Nanobody variants against a bacterial MmcQ/YjbR family protein

The target is a bacterial MmcQ/YjbR family DNA-binding protein.

Target sequence: MTPEAFRDLALSFPEAEAASHFDSADARVRNKIFASRIDQDIAVLKLTPEQQQMLCEAEPEIFEPVKNAWGAKGWTQFHSTRADNATATSALWMAWRNTAPKSLLKQHTQTEF

Starting nanobody, numbered sequentially along the chain: QVQLQESGGGLVQAGGSLRLSCTTSGFTEILDELSWFRQAPGEEREFVGRIHLLVGIIRYADSVKGRFTISRDNAKNTFYLQMNSLKTEDTAVYYCAAHNMEEVRSYWGQGTQVTVSS

Predicted starting complex, target first:
Amino acid sequence: MTPEAFRDLALSFPEAEAASHFDSADARVRNKIFASRIDQDIAVLKLTPEQQQMLCEAEPEIFEPVKNAWGAKGWTQFHSTRADNATATSALWMAWRNTAPKSLLKQHTQTEF
Amino acid sequence: QVQLQESGGGLVQAGGSLRLSCTTSGFTEILDELSWFRQAPGEEREFVGRIHLLVGIIRYADSVKGRFTISRDNAKNTFYLQMNSLKTEDTAVYYCAAHNMEEVRSYWGQGTQVTVSS
């Protein structure tokens, strides 16, 4: 998918807001970053270590752990140009849910992505 | 706390070179990005270049691409901006900046003056 399509998709989740730090484009919920675009075709997603392992095993061409201590916390490289909408939606939904406060999670039951 | 200190600024003739240094201290392993910005009098702060620490990708503003180079010395906790082929338009205060993505917090140095004379 294109960088623009990825940005629009990331911002489609409840209370998702566009922001930036320096020259990096962020998707935030309640001012916490769940996705950040590092380059035109690479983003990082706030996943759990378990979600990271599952996605990297299932789709190794799309998902790759960040290699340092950030990767050990679950932050995961997402190769957006190699992904379809369904894969991106599912991964971004996981990242959003990992980041949103419990009160917001209660308002938005898990949907099928 | 993360602290940043710039050095290496000064006066140089057009076509000359300078190397700026940014020394980082504190919990630097929590940082996801290091960047250089600049600001000329009466202008907005302008992006110069960055390194993404999660993946090692370096990016430059179009205005400095091919003339400026970012590098690191991890043993010294220092980031460099090598500025070559300097132009009078490069005259500005140069700032080192860092970011922590989990805290959503930015850190800024005090700046170092670069003046390019014709």
């Amino acid at each position: 998918m294109t960088p623009e399509a990825f940005r629009d998709l990331a911002l489609s989740f409840p209370e998702a807001e566009a922001a930036s730090h320096f020259d990096s484009a962020d998707a935030r919920v309640r001012n916490k970053i769940f996705a950040s675009r590092i380059d035109q075709d690479i983003a990082v997603l706030k996943l759990t270590p378990e979600q990271q392992q599952m996605l990297c095993e299932a789709e190794p061409e799309i998902f790759e752990p960040v290699k340092n201590a950030w990767g050990a916390k679950g932050w995961t490289q997402f190769h957006s140009t190699r992904a379809d909408n369904a894969t991106a939606t599912s991964a971004l939904w996981m990242a959003w849910r990992n980041t949103a406060p419990k009160s917001l999670l209660k308002q938005h039951t898990q949907t099928e992505f | 706390q993360v602290q940043l200190q710039e050095s290496g600024g000064g006066l140089v003739q057009a076509g000359g070179s300078l190397r700026l240094s940014c020394t980082t201290s504190g919990f630097t392993e929590i940082l996801d990005e290091l960047s250089w910005f600049r600001q000329a009098p009466g202008e907005e702060r302008e992006f110069v270049g960055r390194i993404h620490l999660l993946v090692g990708i370096i990016r430059y503003a179009d205005s400095v691409k091919g003339r400026f180079t970012i590098s690191r010395d991890n043993a010294k906790n220092t980031f460099y901006l090598q500025m070559n082929s300097l132009k009078t338009e490069d005259t500005a205060v140069y700032y080192c900046a860092a970011h922590n993505m989990e805290e959503v917090r930015s850190y800024w140095g005090q700046g170092t003056q670069v003046t390019v004379s014709s």

All structures and effects on binding are computed rather than measured, so they may be mistaken.

Trial 1 makes two mutations in the binder's CDR3, p.His99Phe and p.Val104Gly. Predicted binding is reduced. In the starting design, His99 hydrogen-bonds to target His21 and lies against Phe22, while Val104 touches target Ile33. The variant cannot be placed reliably on the target, so its contacts are unknown. The starting design remains the parent, the best design so far.

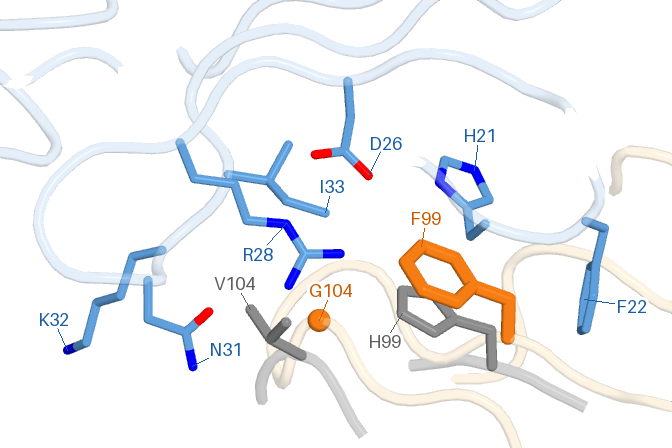
Binder mutations p.His99Phe and p.Val104Gly near target His21, Phe22 and Ile33, with old side chains gray, new ones orange and target residues blue. Each close-up shows one of several predicted models, with close polar atoms joined by dashes; a bond that most other predictions lack is treated as absent in the text.

Trial 2 makes p.His99Phe alone. The modelled interface improves, and this variant becomes the parent. Phe99 stays against target His21 and Phe22 and also reaches Ile33, although binder positions 99 and 32 both lose their hydrogen bonds to His21. Broader nonpolar contact appears to outweigh those bonds. The comparison also points to Gly104 as the liability in trial 1.

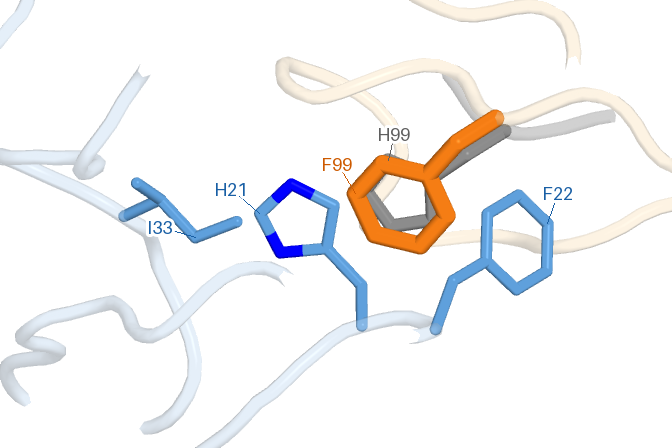
Binder p.His99Phe with target His21, Phe22 and Ile33.

Trial 3 combines p.Ile30Tyr in CDR1 with p.Phe99Val. The modelled interface deteriorates sharply, and the parent stays. Its Ile30 contacts target Ala69 and Trp70, but the variant has no dependable placement for comparison. Valine may be too short to span target His21, Phe22 and Ile33, though Tyr30 could also contribute.

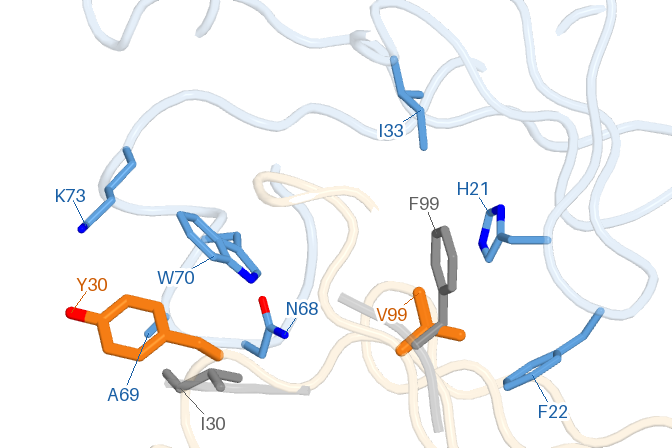
Binder p.Ile30Tyr and p.Phe99Val with target His21, Phe22, Ile33 and Trp70.

Trial 4, p.His52Met in CDR2, is predicted to impair binding severely and is dropped. The parent's His52 rests against Ile38 on a target strand. Methionine would ordinarily suit such a nonpolar neighbour, and with the variant's position uncertain, the contacts offer no explanation.

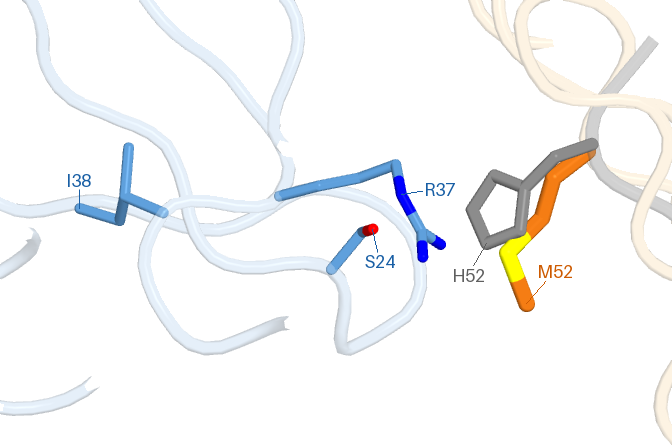
Binder p.His52Met with target Ser24, Arg37 and Ile38.

Trial 5 introduces p.Asp32Ser in CDR1. Predicted binding is improved, and Ser32 joins Phe99 in the parent. Both aspartate and serine touch Trp70 on a target helix. Elsewhere, the backbone of binder Leu53 gains a hydrogen bond to target Asn68, and binder Leu54 reaches target Trp75. A small neutral residue probably costs less to bury beside tryptophan than a carboxylate does, and may let CDR2 settle closer.

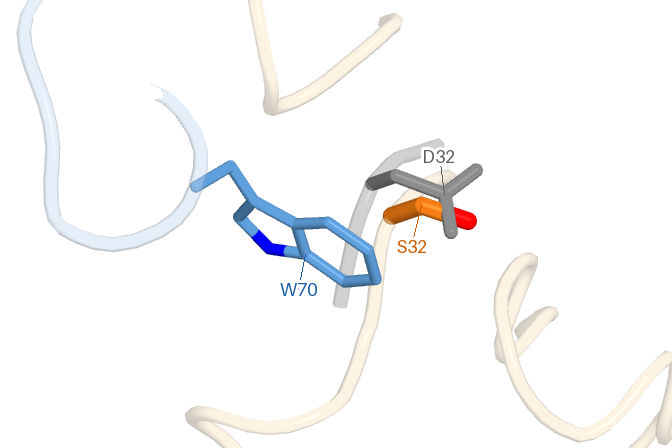
Binder p.Asp32Ser beside target Trp70.

Trial 6 makes p.Leu54Val in CDR2. The modelled interface deteriorates, so leucine stays. Leu54 meets a hydrophobic patch of target Val44, Val66, Trp70 and Trp75. Valine keeps Val66 and Trp70 and gains a backbone hydrogen bond to target Asn68, but loses Val44 and Trp75. The shorter side chain seems unable to reach across the patch.

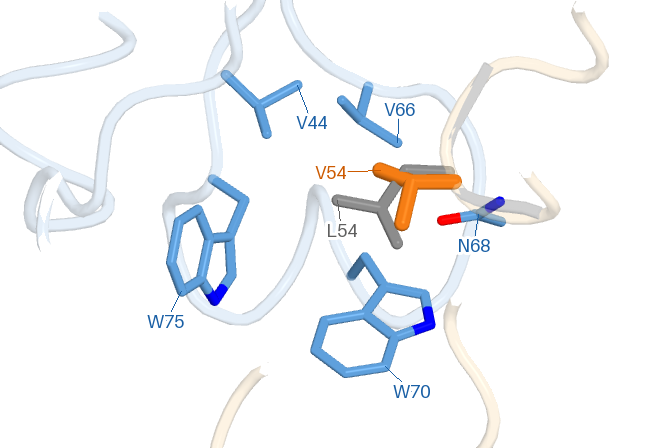
Binder p.Leu54Val with target Val44, Val66, Asn68, Trp70 and Trp75.

In trial 7, p.Met101Leu in CDR3 leaves predicted binding essentially unchanged, and the parent keeps methionine. Leucine preserves the contacts with target Ile33, Trp70 and Trp75 but misses Val44, and binder Glu102 loses its salt bridge to target Lys46. The remaining hydrophobic contact is apparently enough.

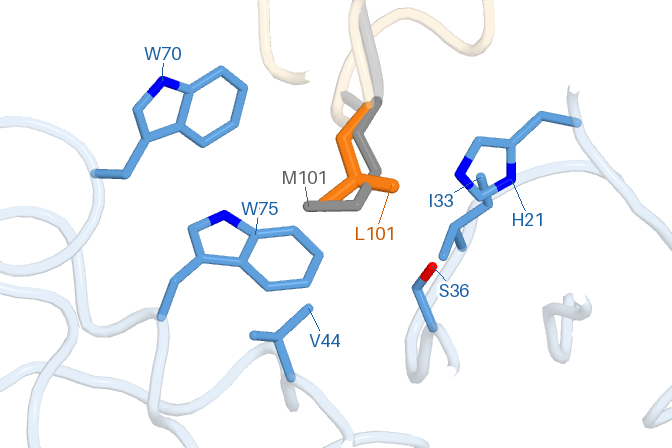
Binder p.Met101Leu with target Ile33, Val44, Trp70 and Trp75.

Trial 8 pairs p.Ile57Gln in CDR2 with p.Phe99Lys. Predicted binding is greatly reduced, and neither is kept. Gln57 retains contact with target Ile38 and adds a hydrogen bond to Asp39. Lys99 leaves target His21, Phe22 and Ile33 for a salt bridge with Asp26, while binder Glu33 loses its hydrogen bond to target His21. The new polar contacts probably cannot replace the aromatic ring's fit, although the two mutations are not separated.

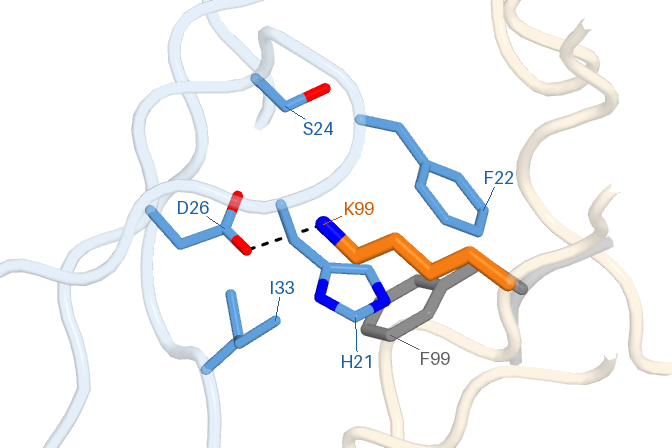
Binder p.Phe99Lys with target His21, Phe22, Asp26 and Ile33.

Trial 9, p.His52Trp, is predicted to impair binding, and the parent stands. Tryptophan keeps target Ile38 and extends to His21 and Ser24. However, binder Ser35, Phe47 and Leu54 lose touch with target Phe22, Asp23 and Trp75, respectively. The bulky ring may win local contact by shifting the rest of the interface.

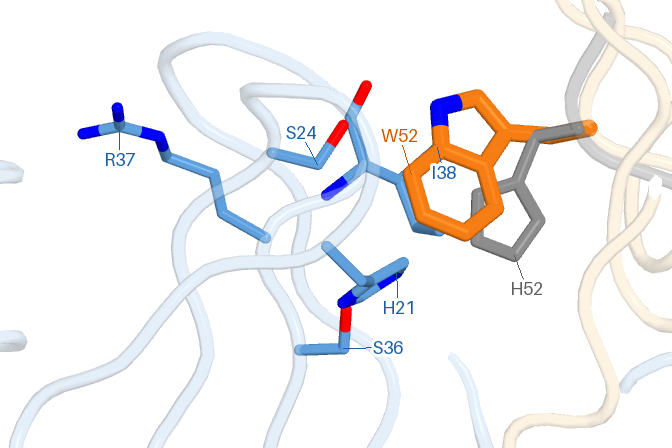
Binder p.His52Trp with target His21, Ser24 and Ile38.

Trial 10 introduces p.Ile30Trp. Predicted binding is about the same, so the mutation is not carried forward. Ile30 only grazes target Trp70 in this parent, whereas tryptophan lies against target Lys73. This suggests a peripheral position that accepts bulk without profiting from it.

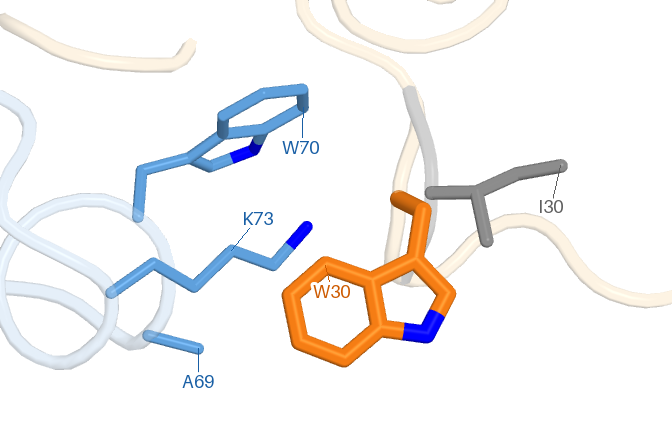
Binder p.Ile30Trp with target Ala69, Trp70 and Lys73.

With p.Phe99Tyr and p.Asn100Tyr in trial 11, the modelled interface deteriorates greatly, and both are discarded. Tyr99 still meets target His21, Phe22 and Ile33. Asn100 only brushes target Trp70, and Tyr100 finds no stable partner, while binder Glu103 gains a salt bridge to target Lys32. These contacts do not explain the loss. A buried hydroxyl at 99 or a disturbed CDR3 conformation is possible.

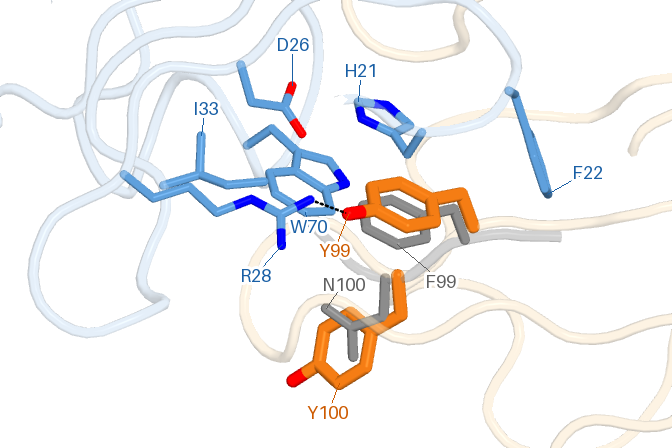
Binder p.Phe99Tyr and p.Asn100Tyr with target His21, Phe22, Ile33 and Trp70.

Trial 12 combines p.Ser32Phe and p.Phe99Ile. The pair is predicted to impair binding severely and is not kept. No trustworthy bound arrangement emerges. Phenylalanine might crowd target Trp70 where serine fits, and isoleucine lacks a flat ring to lay against target His21 and Phe22. Either or both could be responsible.

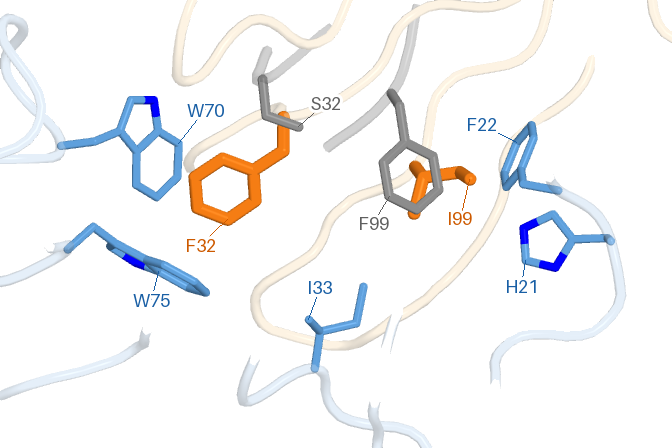
Binder p.Ser32Phe and p.Phe99Ile with target His21, Phe22, Ile33 and Trp70.

Trial 13 makes p.Leu54Phe and p.Ala98Val. Predicted binding is sharply reduced, leaving the parent in place. Phe54 loses target Val44 and Trp75, as valine does, while forming a main-chain hydrogen bond with Lys67. Binder residue 98 hardly reaches target Phe22 in either form. The salt bridge from binder Arg59 to target Asp23 also disappears, as does the hydrogen bond from binder Glu33 to target His21. The binder may be sitting differently, through either mutation.

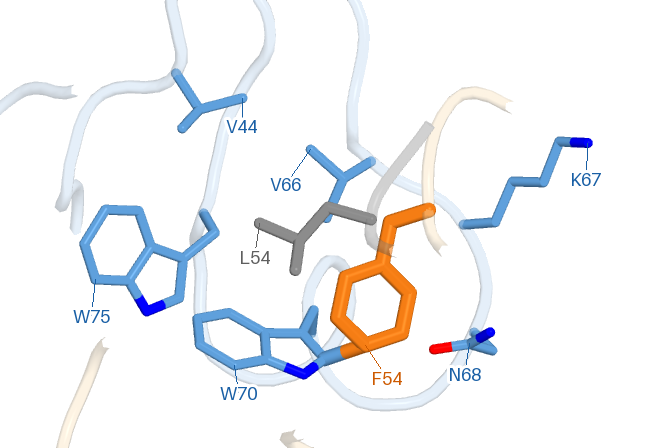
Binder p.Leu54Phe with target Val44, Val66, Lys67, Trp70 and Trp75.

In trial 14, p.Val104Gln is predicted to impair binding, so valine stays. Glutamine keeps contact with target Ile33, adds Lys32 and hydrogen-bonds to the backbone of Asn31 and Ile33. Meanwhile, binder Ser35 and Phe47 part from target Phe22 and Asp23, and binder Leu53 loses its bond to target Asn68. Those losses seem to outweigh the new hydrogen bonds, including others gained in CDR2.

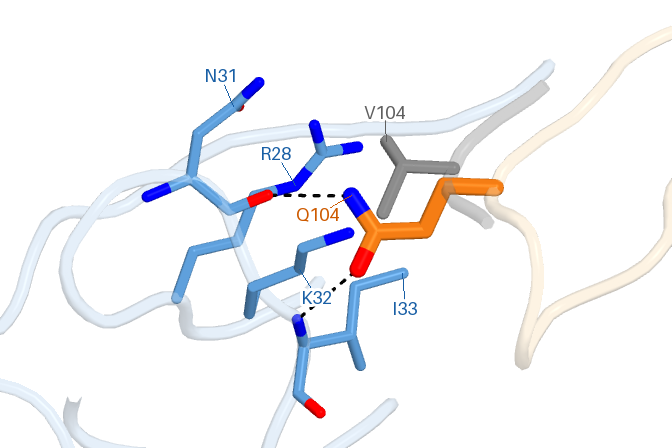
Binder p.Val104Gln with target Asn31, Lys32 and Ile33.

Trial 15 introduces p.Val55Tyr in CDR2. The modelled interface deteriorates severely, and the mutation is dropped. Val55 sits against the target's strand residues Ile38 and Gln77. Tyrosine may be too large for that space, but the variant gives no reliable complex to confirm it.

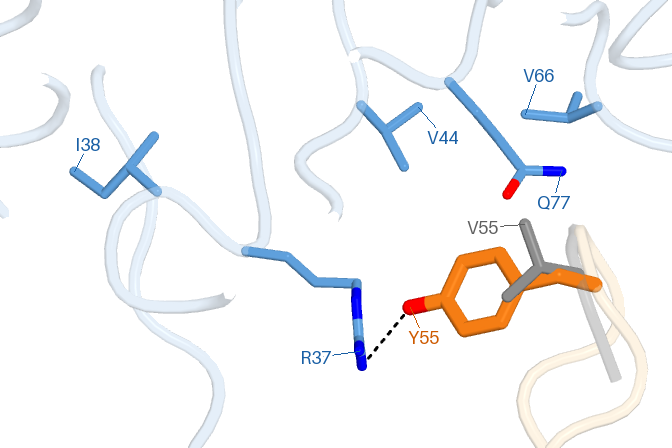
Binder p.Val55Tyr with target Ile38 and Gln77.

Trial 16 makes p.Ile57Tyr. Predicted binding is reduced, and the parent is retained. Tyrosine keeps target Ile38 and adds Asp39. Binder Arg50 gains a hydrogen bond to the backbone of target Phe22, while binder Glu102 no longer lies against target Trp75. These mixed changes give no clear cause.

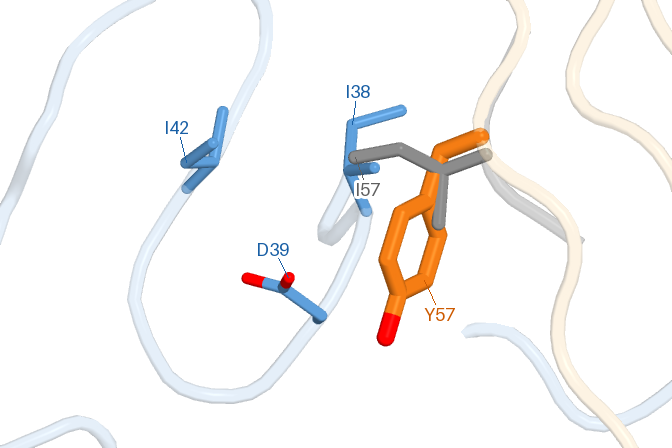
Binder p.Ile57Tyr with target Ile38, Asp39 and Ile42.

Trial 17 pairs p.His52Ser with p.Leu54Met. The modelled interface improves, and both enter the parent. Ser52 still touches target Ile38, and Met54 gives up target Val66 but holds Val44, Trp70 and Trp75. Binder Phe47 and Met101 gain contact with target Phe22 and Ser36, respectively. A smaller residue at 52 and a flexible one at 54 may allow closer seating, though neither can be credited alone.

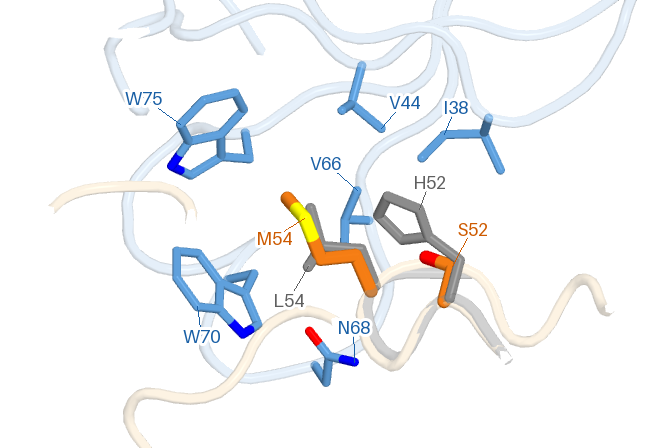
Binder p.His52Ser and p.Leu54Met with target Ile38, Val44, Trp70 and Trp75.

Trial 18 introduces p.Val104Phe. Predicted binding is greatly reduced, and the parent stays. The ring keeps target Ile33 and adds Arg28 and Asn31, so lost contact does not explain the result. A large nonpolar group may fit poorly against those polar neighbours.

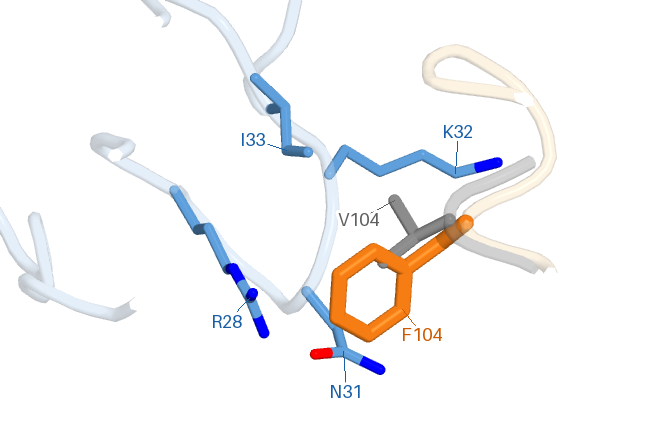
Binder p.Val104Phe with target Arg28, Asn31 and Ile33.

The best design overall comes from trial 17 and carries p.Asp32Ser, p.His52Ser, p.Leu54Met and p.His99Phe. Its predicted binding is greatly improved over the start, and its interface is modelled with confidence.

Final sequence: QVQLQESGGGLVQAGGSLRLSCTTSGFTEILSELSWFRQAPGEEREFVGRISLMVGIIRYADSVKGRFTISRDNAKNTFYLQMNSLKTEDTAVYYCAAFNMEEVRSYWGQGTQVTVSS

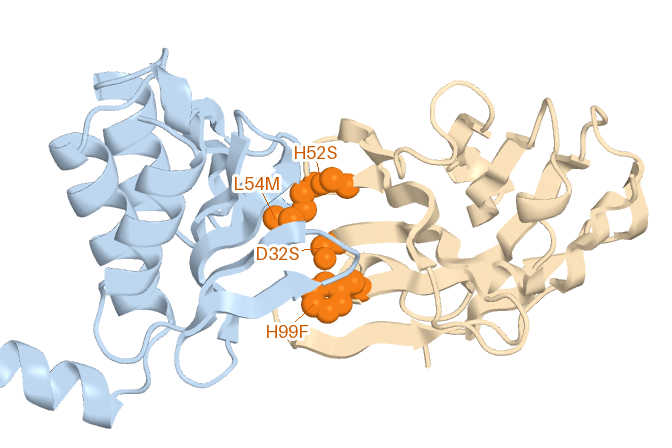
The whole final complex, with the target pale blue, the binder pale orange and side chains that differ from the start as orange spheres.

The predictions favor a binder that covers two largely nonpolar areas of this target with closely fitted side chains. At target His21, Phe22 and Ile33, they favor phenylalanine at binder position 99, with binder Ser35, Phe37, Phe47, Ala97 and Ser106 also surrounding Phe22. Valine at binder position 104 fares better beside target Ile33 than glycine, glutamine or phenylalanine. At target Val44, Trp70 and Trp75, they favor methionine or leucine at binder positions 54 and 101, and a small neutral serine at 32.

Around these areas, binder Ser52, Val55 and Ile57 cover target Ile38. The modelled polar links run from binder Glu33 to target His21, Arg50 to Ser24, Arg59 to Asp23, and Glu102 to Lys46 and Lys73, although no trial mutates those binder residues.

The predictions argue against aromatic bulk at binder positions 52, 55, 57 and 104, methionine at 52, and valine at 54. Every replacement of Phe99 also fares far worse, though always alongside a second mutation. Added hydrogen bonds or salt bridges bring no predicted benefit in the variants that give up established hydrophobic contacts along the way.